Designing a nanobody against a plasmid stabilization system protein

The target is a plasmid stabilization system protein from Planctomycetia: MGLQLRILPRAEHDAQAINDYLYQRTAEGAQRWWLAFEAAVALAAELPQACGLAPEGEATPFEVRQFLFKTRRGRTYRGLFVTVGDELRVLRVRGPGQPPLSEDELA

The starting binder is a nanobody (VHH) of 116 residues: QVQLVESGGGLVQPRGSLRLSCAASGFTLSRAVVSWYRQAPGKEREMVSTIGALFGITNYSDSVKGRFTISRDNAKNTVYLHMNSLKPEDTAVYYCNALRPDDIPWGQGTQVTVSS

Backbone model:
Amino acid sequence: MGLQLRILPRAEHDAQAINDYLYQRTAEGAQRWWLAFEAAVALAAELPQACGLAPEGEATPFEVRQFLFKTRRGRTYRGLFVTVGDELRVLRVRGPGQPPLSEDELA
Amino acid sequence: QVQLVESGGGLVQPRGSLRLSCAASGFTLSRAVVSWYRQAPGKEREMVSTIGALFGITNYSDSVKGRFTISRDNAKNTVYLHMNSLKPEDTAVYYCNALRPDDIPWGQGTQVTVSS
């Protein structure tokens, strides 16, 4: 059984900002990104332990994992998450090449 | 069988309001990325607004930001487009689609006409 999904405010803002950027280039690309993002989150909720540890977690007292996803053009994005009870909580969404976040940028 | 049906179009005066509905049958919208598009006479179809499936995150074209609101009601298997401050430039046939992994069902469209 998959975990219940929750997106935290910073992650919601991250996703909106990425999608707005893509939408200015092409509506189709933004739409495909949205589908890819949500598919990746759903897969992470089914099998969170298959997702690797995020480097950001090394600076925190808790386990931070990441899911990776690509759009058709091969650009890789990262979603950072934690599991709490029966919930998977998406903390942040990172664009291609963005550096790891500091601890205070995770909360 | 998979269907989307738009409704709620009509004739409205400038600065008026309408609510469009995009109702699904044969599948659930809870897992679909739903978008509204419009096509005015003599113009190419353009995307108006999109709402995500899992988290309900929304996007809008610049031409409608601040005036239109997209929302999802999974219990009614319906997505709405609330249109306020309507302008003659908003006159078009409005369509919805639902992006799913395997297909993209579309509705037949509903006419919105804003009188000048």
């Amino acid at each position: 059984m998959g975990l219940q999904l929750r997106i935290l405010p910073r992650a919601e803002h991250d996703a909106q900002a990425i999608n707005d950027y893509l939408y200015q280039r092409t509506a189709e690309g933004a739409q495909r990104w949205w589908l890819a993002f949500e598919a990746a989150v759903a897969l992470a909720a089914e099998l969170p332990q298959a997702c690797g540890l995020a480097p950001e977690g090394e600076a925190t007292p808790f386990e931070v994992r990441q899911f990776l996803f690509k759009t058709r053009r091969g650009r890789t994005y990262r979603g950072l998450f934690v599991t709490v009870g029966d919930e998977l909580r998406v903390l942040r969404v990172r664009g291609p090449g963005q550096p790891p976040l500091s601890e205070d940028e995770l909360a | 069988q998979v269907q989307l049906v738009e409704s709620g179009g009509g004739l409205v005066q400038p600065r008026g309001s309408l609510r469009l509905s995009c109702a699904a049958s044969g599948f659930t919208l809870s897992r679909a990325v739903v978008s509204w598009y419009r096509q005015a006479p003599g113009k190419e179809r353009e995307m108006v607004s999109t709402i995500g499936a899992l988290f309900g995150i929304t996007n809008y074209s610049d031409s409608v930001k601040g005036r239109f609101t997209i929302s999802r009601d999974n219990a009614k298997n319906t997505v709405y487009l609330h249109m306020n401050s309507l302008k003659p430039e908003d006159t078009a046939v409005y369509y919805c689609n639902a992006l799913r992994p395997d297909d993209i069902p579309w509705g037949q469209g509903t006419q919105v006409t804003v009188s000048s």

The site is mostly helical, with target L5 and I7 contributed by a strand. At the start, the binder's CDR2 loop covers a largely hydrophobic patch including target I7, W34 and F37, beside acidic E38. CDR1, CDR3 and the framework meet the surface around target Y23, Q31 and L35. Numbering is sequential along each chain and follows no antibody scheme.

All structures and outcomes here are computed, with each change judged by how a prediction model scores the interface and none measured in the lab. Each design is built from the reference, the best design so far, and its mutations carry forward only if it becomes the new reference.

Problem: What does I57→F in CDR2 do to the starting design?

Solution: The modelled interface improves, and this design becomes the reference. I57 rests against target E12, Q16 and W34. F57 keeps E12 and W34 and trades Q16 for I7 and A15, so the larger ring probably fills the hydrophobic patch better. Binder F55 also gains a backbone hydrogen bond to target E38, while binder M47 loses one to target Y23.

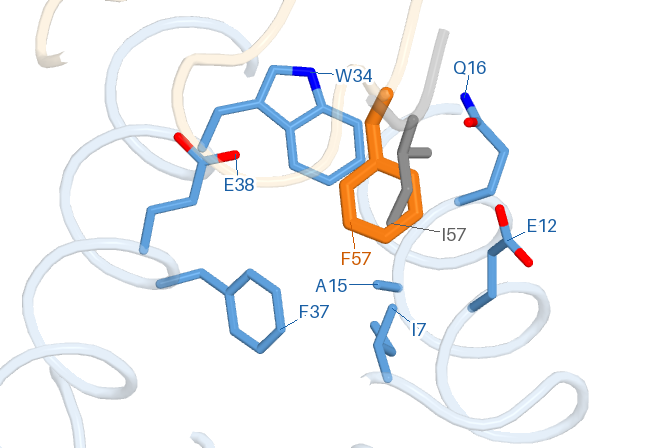
I57→F with target I7, E12, A15, Q16, W34, F37 and E38, showing the old side chain in gray, the new in orange and target residues in blue. Dashes in these pictures mark polar contacts in a single prediction; the text follows the consensus of the predictions, so the two can differ.

Problem: How does R31→D in CDR1 fare?

Solution: It is far inferior by the score. Arginine only grazes target L35 and A42, and aspartate grazes L35 alone. Elsewhere, binder N59 loses its hydrogen bond to target W34. Reversing the charge may be unfavorable, but the direct contacts explain little of so large a drop.

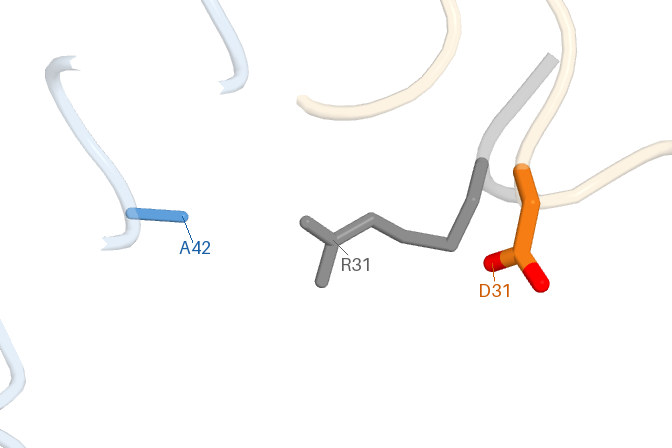
R31→D with target A42.

Problem: What follows when CDR3 takes P101→E, D103→G and I104→N together?

Solution: The combination is predicted to stabilize the complex, and all three mutations enter the reference. Position 101 still brushes target L35 and now also A39, position 103 has no lasting contact in either form, and position 104 stays at the edge of target R32. The contacts do not explain the gain, and no single mutation can be credited.

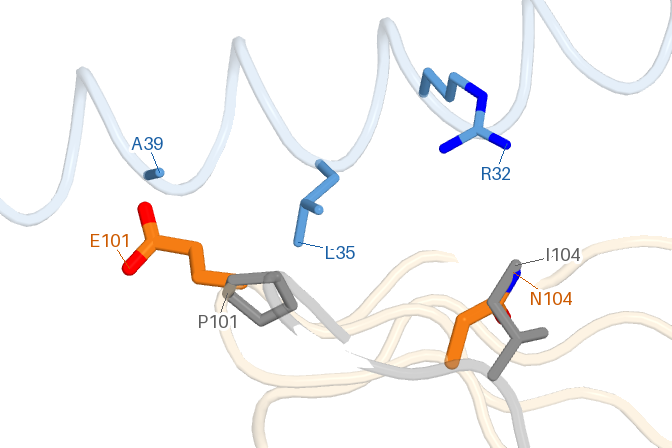
P101→E and I104→N with target R32, L35 and A39.

Problem: How does R100→Y in CDR3 compare with the reference?

Solution: The design is inferior by the score. Both side chains merely skim target L35, so the contacts do not show why an aromatic ring serves less well than a positive charge.

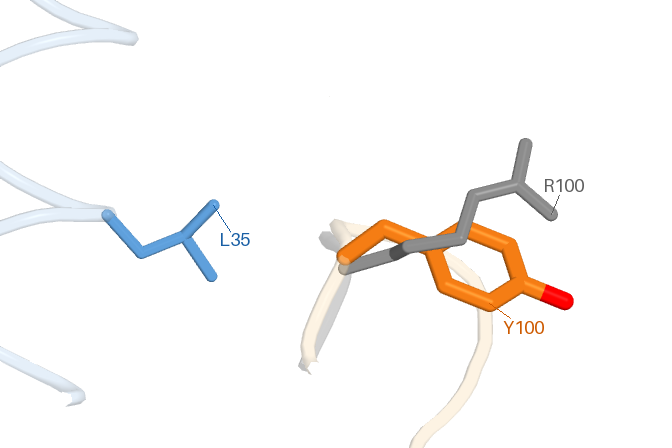
R100→Y with target L35.

Problem: What is the effect of L99→R in CDR3?

Solution: The modelled interface deteriorates sharply. L99 lies against target Q31, R32 and L35, whereas arginine keeps only Q31. Hydrogen bonds from binder N97 to target Q31 and from binder F55 to target E38 also disappear. Leucine likely suits the nonpolar L35, while a positive charge may be unwelcome beside R32.

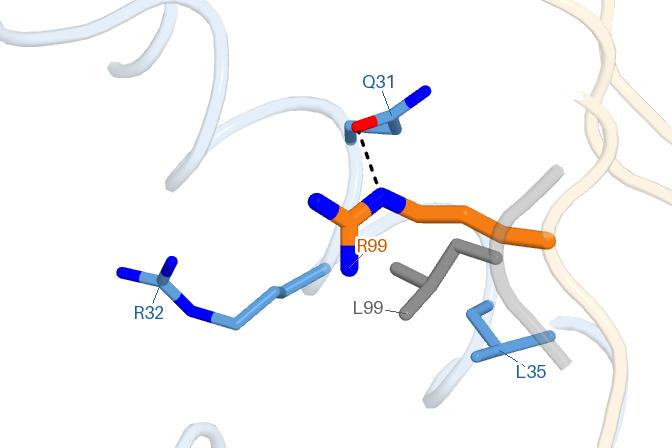
L99→R with target Q31, R32 and L35.

Problem: What happens with R31→E in CDR1?

Solution: It is predicted to destabilize the complex. Old and new residues both make only glancing contact with target L35. Since both acidic replacements lose ground, a longer-range charge effect is plausible, although the contacts cannot confirm it.

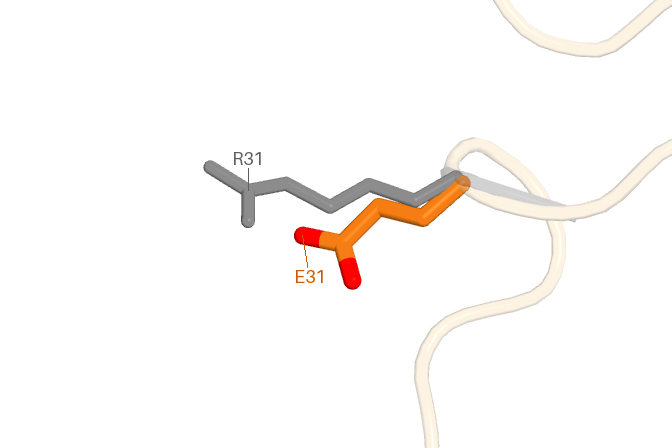
R31→E, with no target residue near enough to be drawn.

Problem: How does a design combining S35→T in CDR1, N59→K in CDR2 and L99→P in CDR3 perform?

Solution: By the score, it is inferior to the reference. T35 preserves the hydrogen bond to target Q31. K59 forms a salt bridge with target D20, replacing asparagine's hydrogen bonds to N19, D20 and W34 and its contact with Y23. P99 loses target L35, and binder F57 loses target I7 and E12. The salt bridge apparently cannot offset these losses, but the mutations' effects cannot be separated.

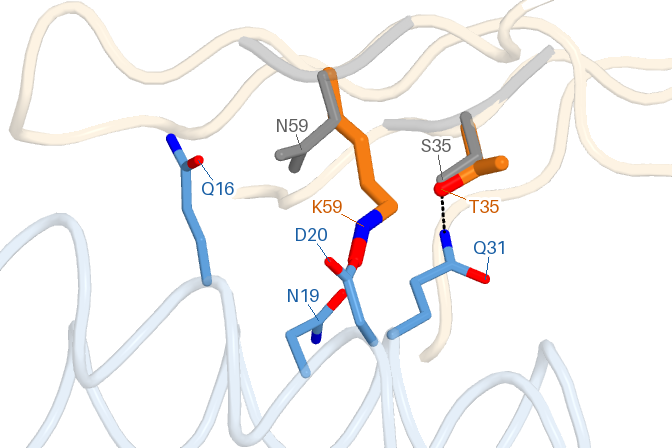
N59→K and S35→T with target Q16, N19, D20 and Q31, the old binder superimposed on the new pose.

Problem: What comes of S35→G in CDR1?

Solution: The score is essentially unchanged, and the reference keeps serine. Glycine gives up the hydrogen bond to target Q31, but binder Y37 and the backbone of V33 form their own, and binder T50 comes into contact with Q31. These neighbors seem able to compensate.

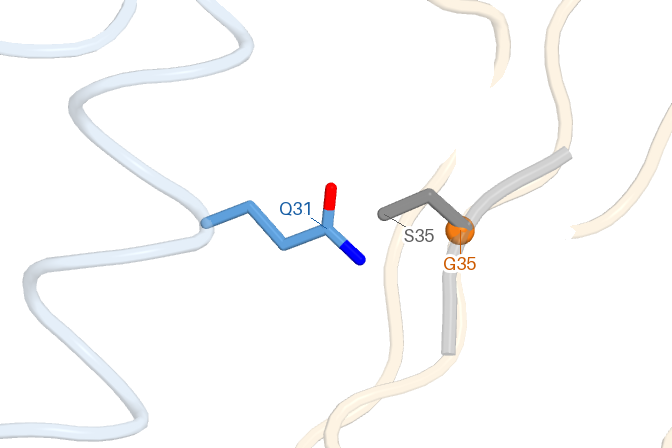
S35→G with target Q31.

Problem: What results from S35→E in CDR1 together with F55→L and N59→R in CDR2?

Solution: This design is far inferior by the score, and the model cannot place it reliably on the target. In the reference, S35 hydrogen-bonds to target Q31, F55 occupies the hydrophobic patch, and N59 bonds to target N19, D20 and W34. Disturbing them all may be too much, but the responsible mutation is unknown.

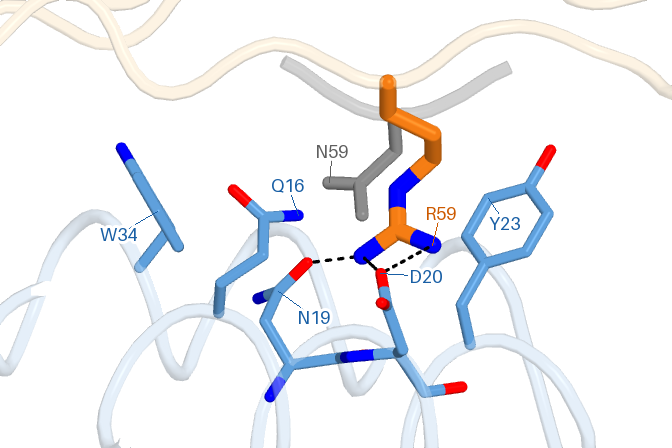
N59→R with target Q16, N19, D20, Y23 and W34.

Problem: How does the interface respond to L54→A in CDR2?

Solution: The mutation is predicted to destabilize the complex greatly. The backbone hydrogen bond to target E38 survives, but alanine no longer presses against that residue as leucine does. Binder N59 also loses its bond to target W34. A methyl group is probably too small to support this edge of the interface.

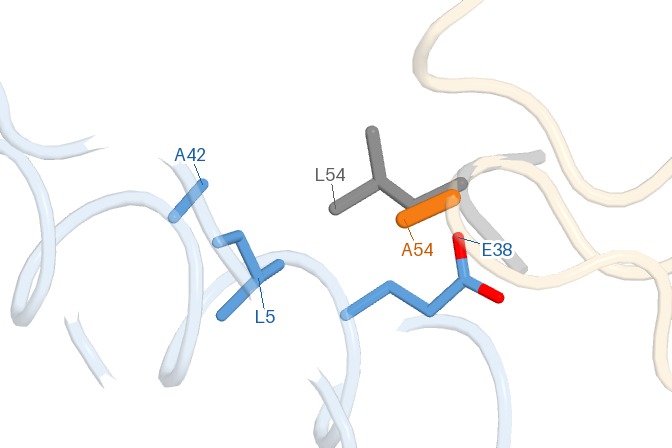
L54→A with target L5, E38 and A42.

Problem: What do G52→N and L54→Y in CDR2 do alongside E101→W in CDR3?

Solution: The modelled interface deteriorates severely, leaving no trustworthy binding geometry. In the reference, G52 and L54 sit by target E38, and E101 lightly touches target L35 and A39. Every replacement is bulkier, so crowding is possible, but it cannot be assigned to one position.

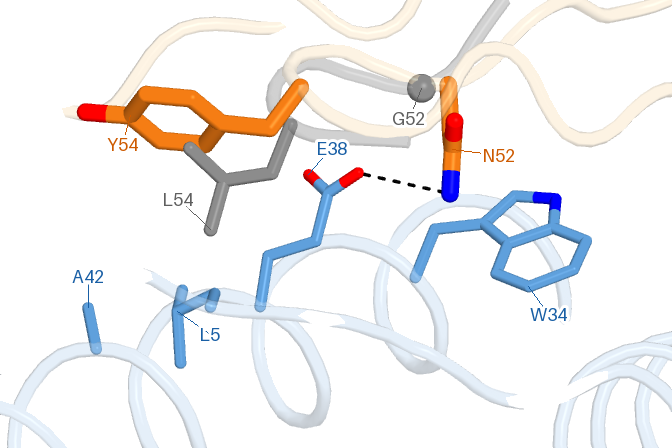
L54→Y and G52→N with target L5, W34, E38 and A42.

Problem: Where does N97→L in CDR3 leave the design?

Solution: It ends up far inferior by the score. N97 hydrogen-bonds to target Q31, while leucine, similar in size but nonpolar, finds no lasting partner. Binder F55 also loses target L5, and binder L99 loses target R32. Binder Y37 gains a bond to Q31 without rescuing the design, which suggests that the amide at 97 is hard to replace.

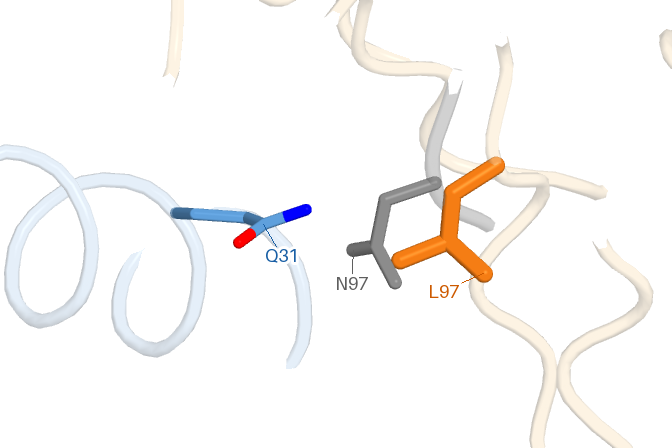
N97→L with target Q31.

Problem: What is predicted for E101→M in CDR3?

Solution: The modelled interface deteriorates. Methionine settles against target L35 and A39, which glutamate only brushes, so lost contact does not explain the result. A charged residue may suit this peripheral position better, and closer packing alone does not guarantee a gain.

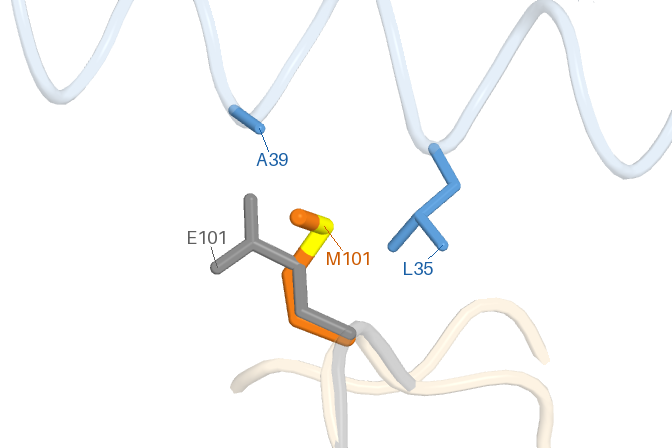
E101→M with target L35 and A39.

Problem: How does F55→Y in CDR2 turn out?

Solution: It is predicted to destabilize the complex strongly. F55 nestles among target L5, I7, F37, E38 and V41, with a backbone hydrogen bond to E38. Tyrosine contacts only I7, W34 and F37 and loses that bond. Binder F57 and N59 lose contacts too. The added hydroxyl probably fits poorly in this nonpolar space and displaces the ring.

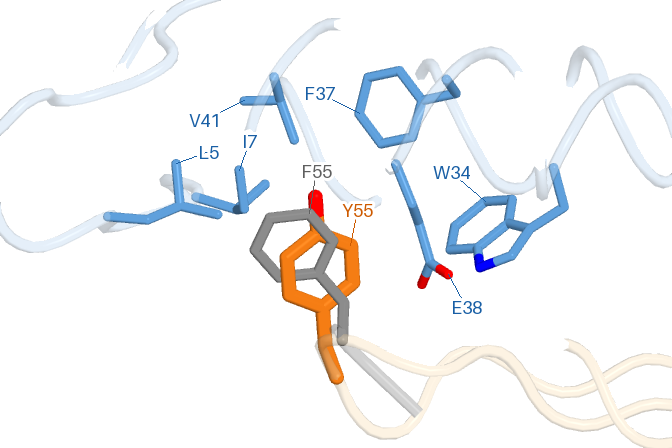
F55→Y with target L5, I7, W34, F37, E38 and V41.

Problem: What does G52→S in CDR2 bring?

Solution: The design is far superior by the score and becomes the reference. Glycine hardly reaches target E38, whereas serine hydrogen-bonds to it and leans on target W34. Binder V33 gains a backbone hydrogen bond to target Q31, and binder L54 and E101 close in on target L5 and L35, respectively. Serine seems small enough to fit while offering the carboxylate a hydroxyl partner.

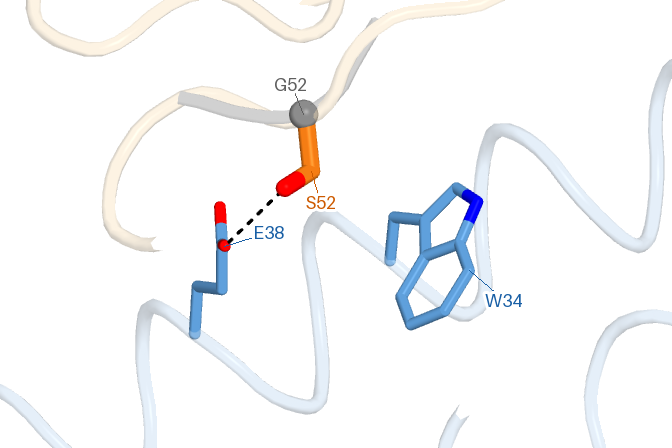
G52→S with target W34 and E38.

Problem: How does A53→S in CDR2 compare with the reference?

Solution: The two are about level by the score, so A53 stays. Serine retains the backbone hydrogen bond to target E38 and adds one from its side chain. E38 is already well supplied with partners, which may be why another adds little.

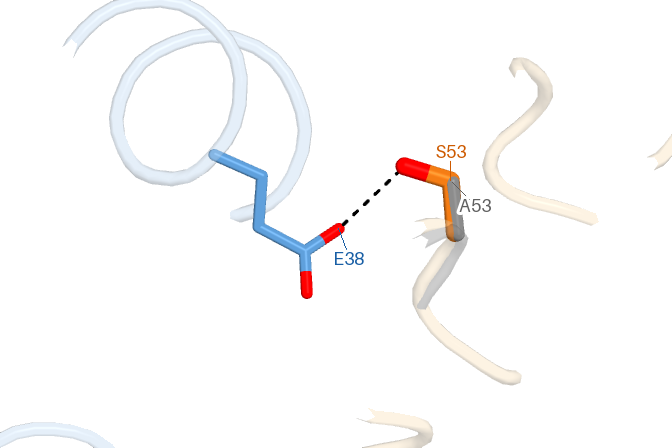
A53→S with target E38.

Problem: What is the outcome of L54→T in CDR2?

Solution: The modelled interface holds about steady, and the reference keeps leucine. Threonine loses target L5, and binder V33 loses its backbone bond to target Q31, but both the packing and the backbone bond with target E38 remain. Set beside the alanine result, this suggests that covering E38 matters more than reaching L5.

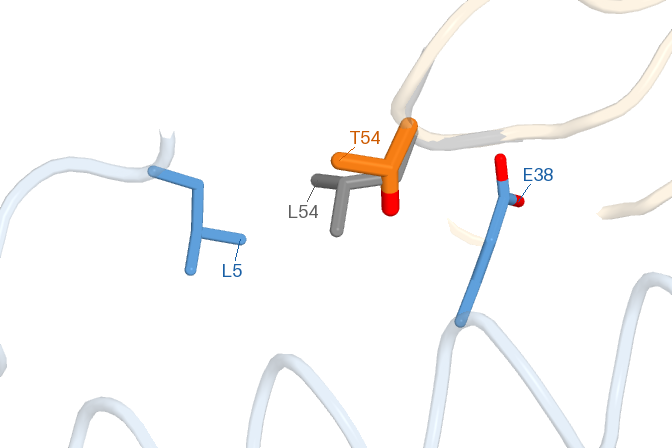
L54→T with target L5 and E38.

The best design overall carries G52→S, I57→F, P101→E, D103→G and I104→N. It is far superior to the start by the score, and its interface is predicted with confidence.

Its sequence is: QVQLVESGGGLVQPRGSLRLSCAASGFTLSRAVVSWYRQAPGKEREMVSTISALFGFTNYSDSVKGRFTISRDNAKNTVYLHMNSLKPEDTAVYYCNALREDGNPWGQGTQVTVSS

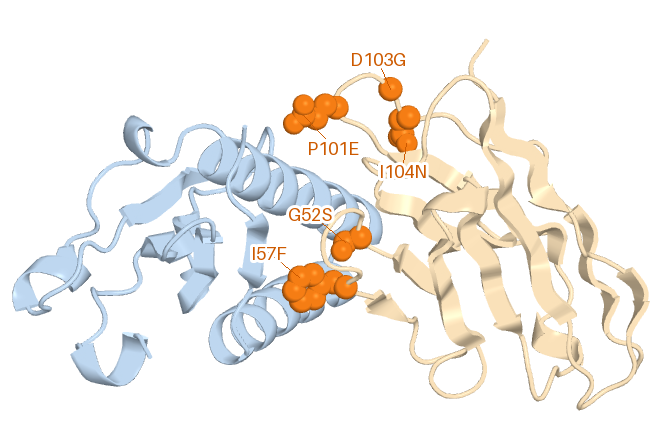
The whole final complex, with the target in pale blue, the binder in pale orange and the side chains that differ from the start as orange spheres.

Against this target, the predictions favor a CDR2 that fills the hydrophobic patch and surrounds target E38. That means phenylalanine at binder positions 55 and 57, a small hydrogen-bonding serine at 52, and enough side chain at 54, leucine or threonine, to cover E38 while the backbone of 53 to 55 bonds to it. Binder N59 links target N19, D20 and W34, though no design tests it alone. Around target Q31 and L35, the favored binder residues are polar N97 and hydrophobic L99, while position 35 tolerates glycine.

The predictions argue against tyrosine at binder position 55, alanine at 54, leucine at 97, arginine at 99 and acidic residues at 31. At the rim, they favor E101, G103 and N104 as a set, and disfavor trading the charges at 100 and 101 for tyrosine and methionine, respectively.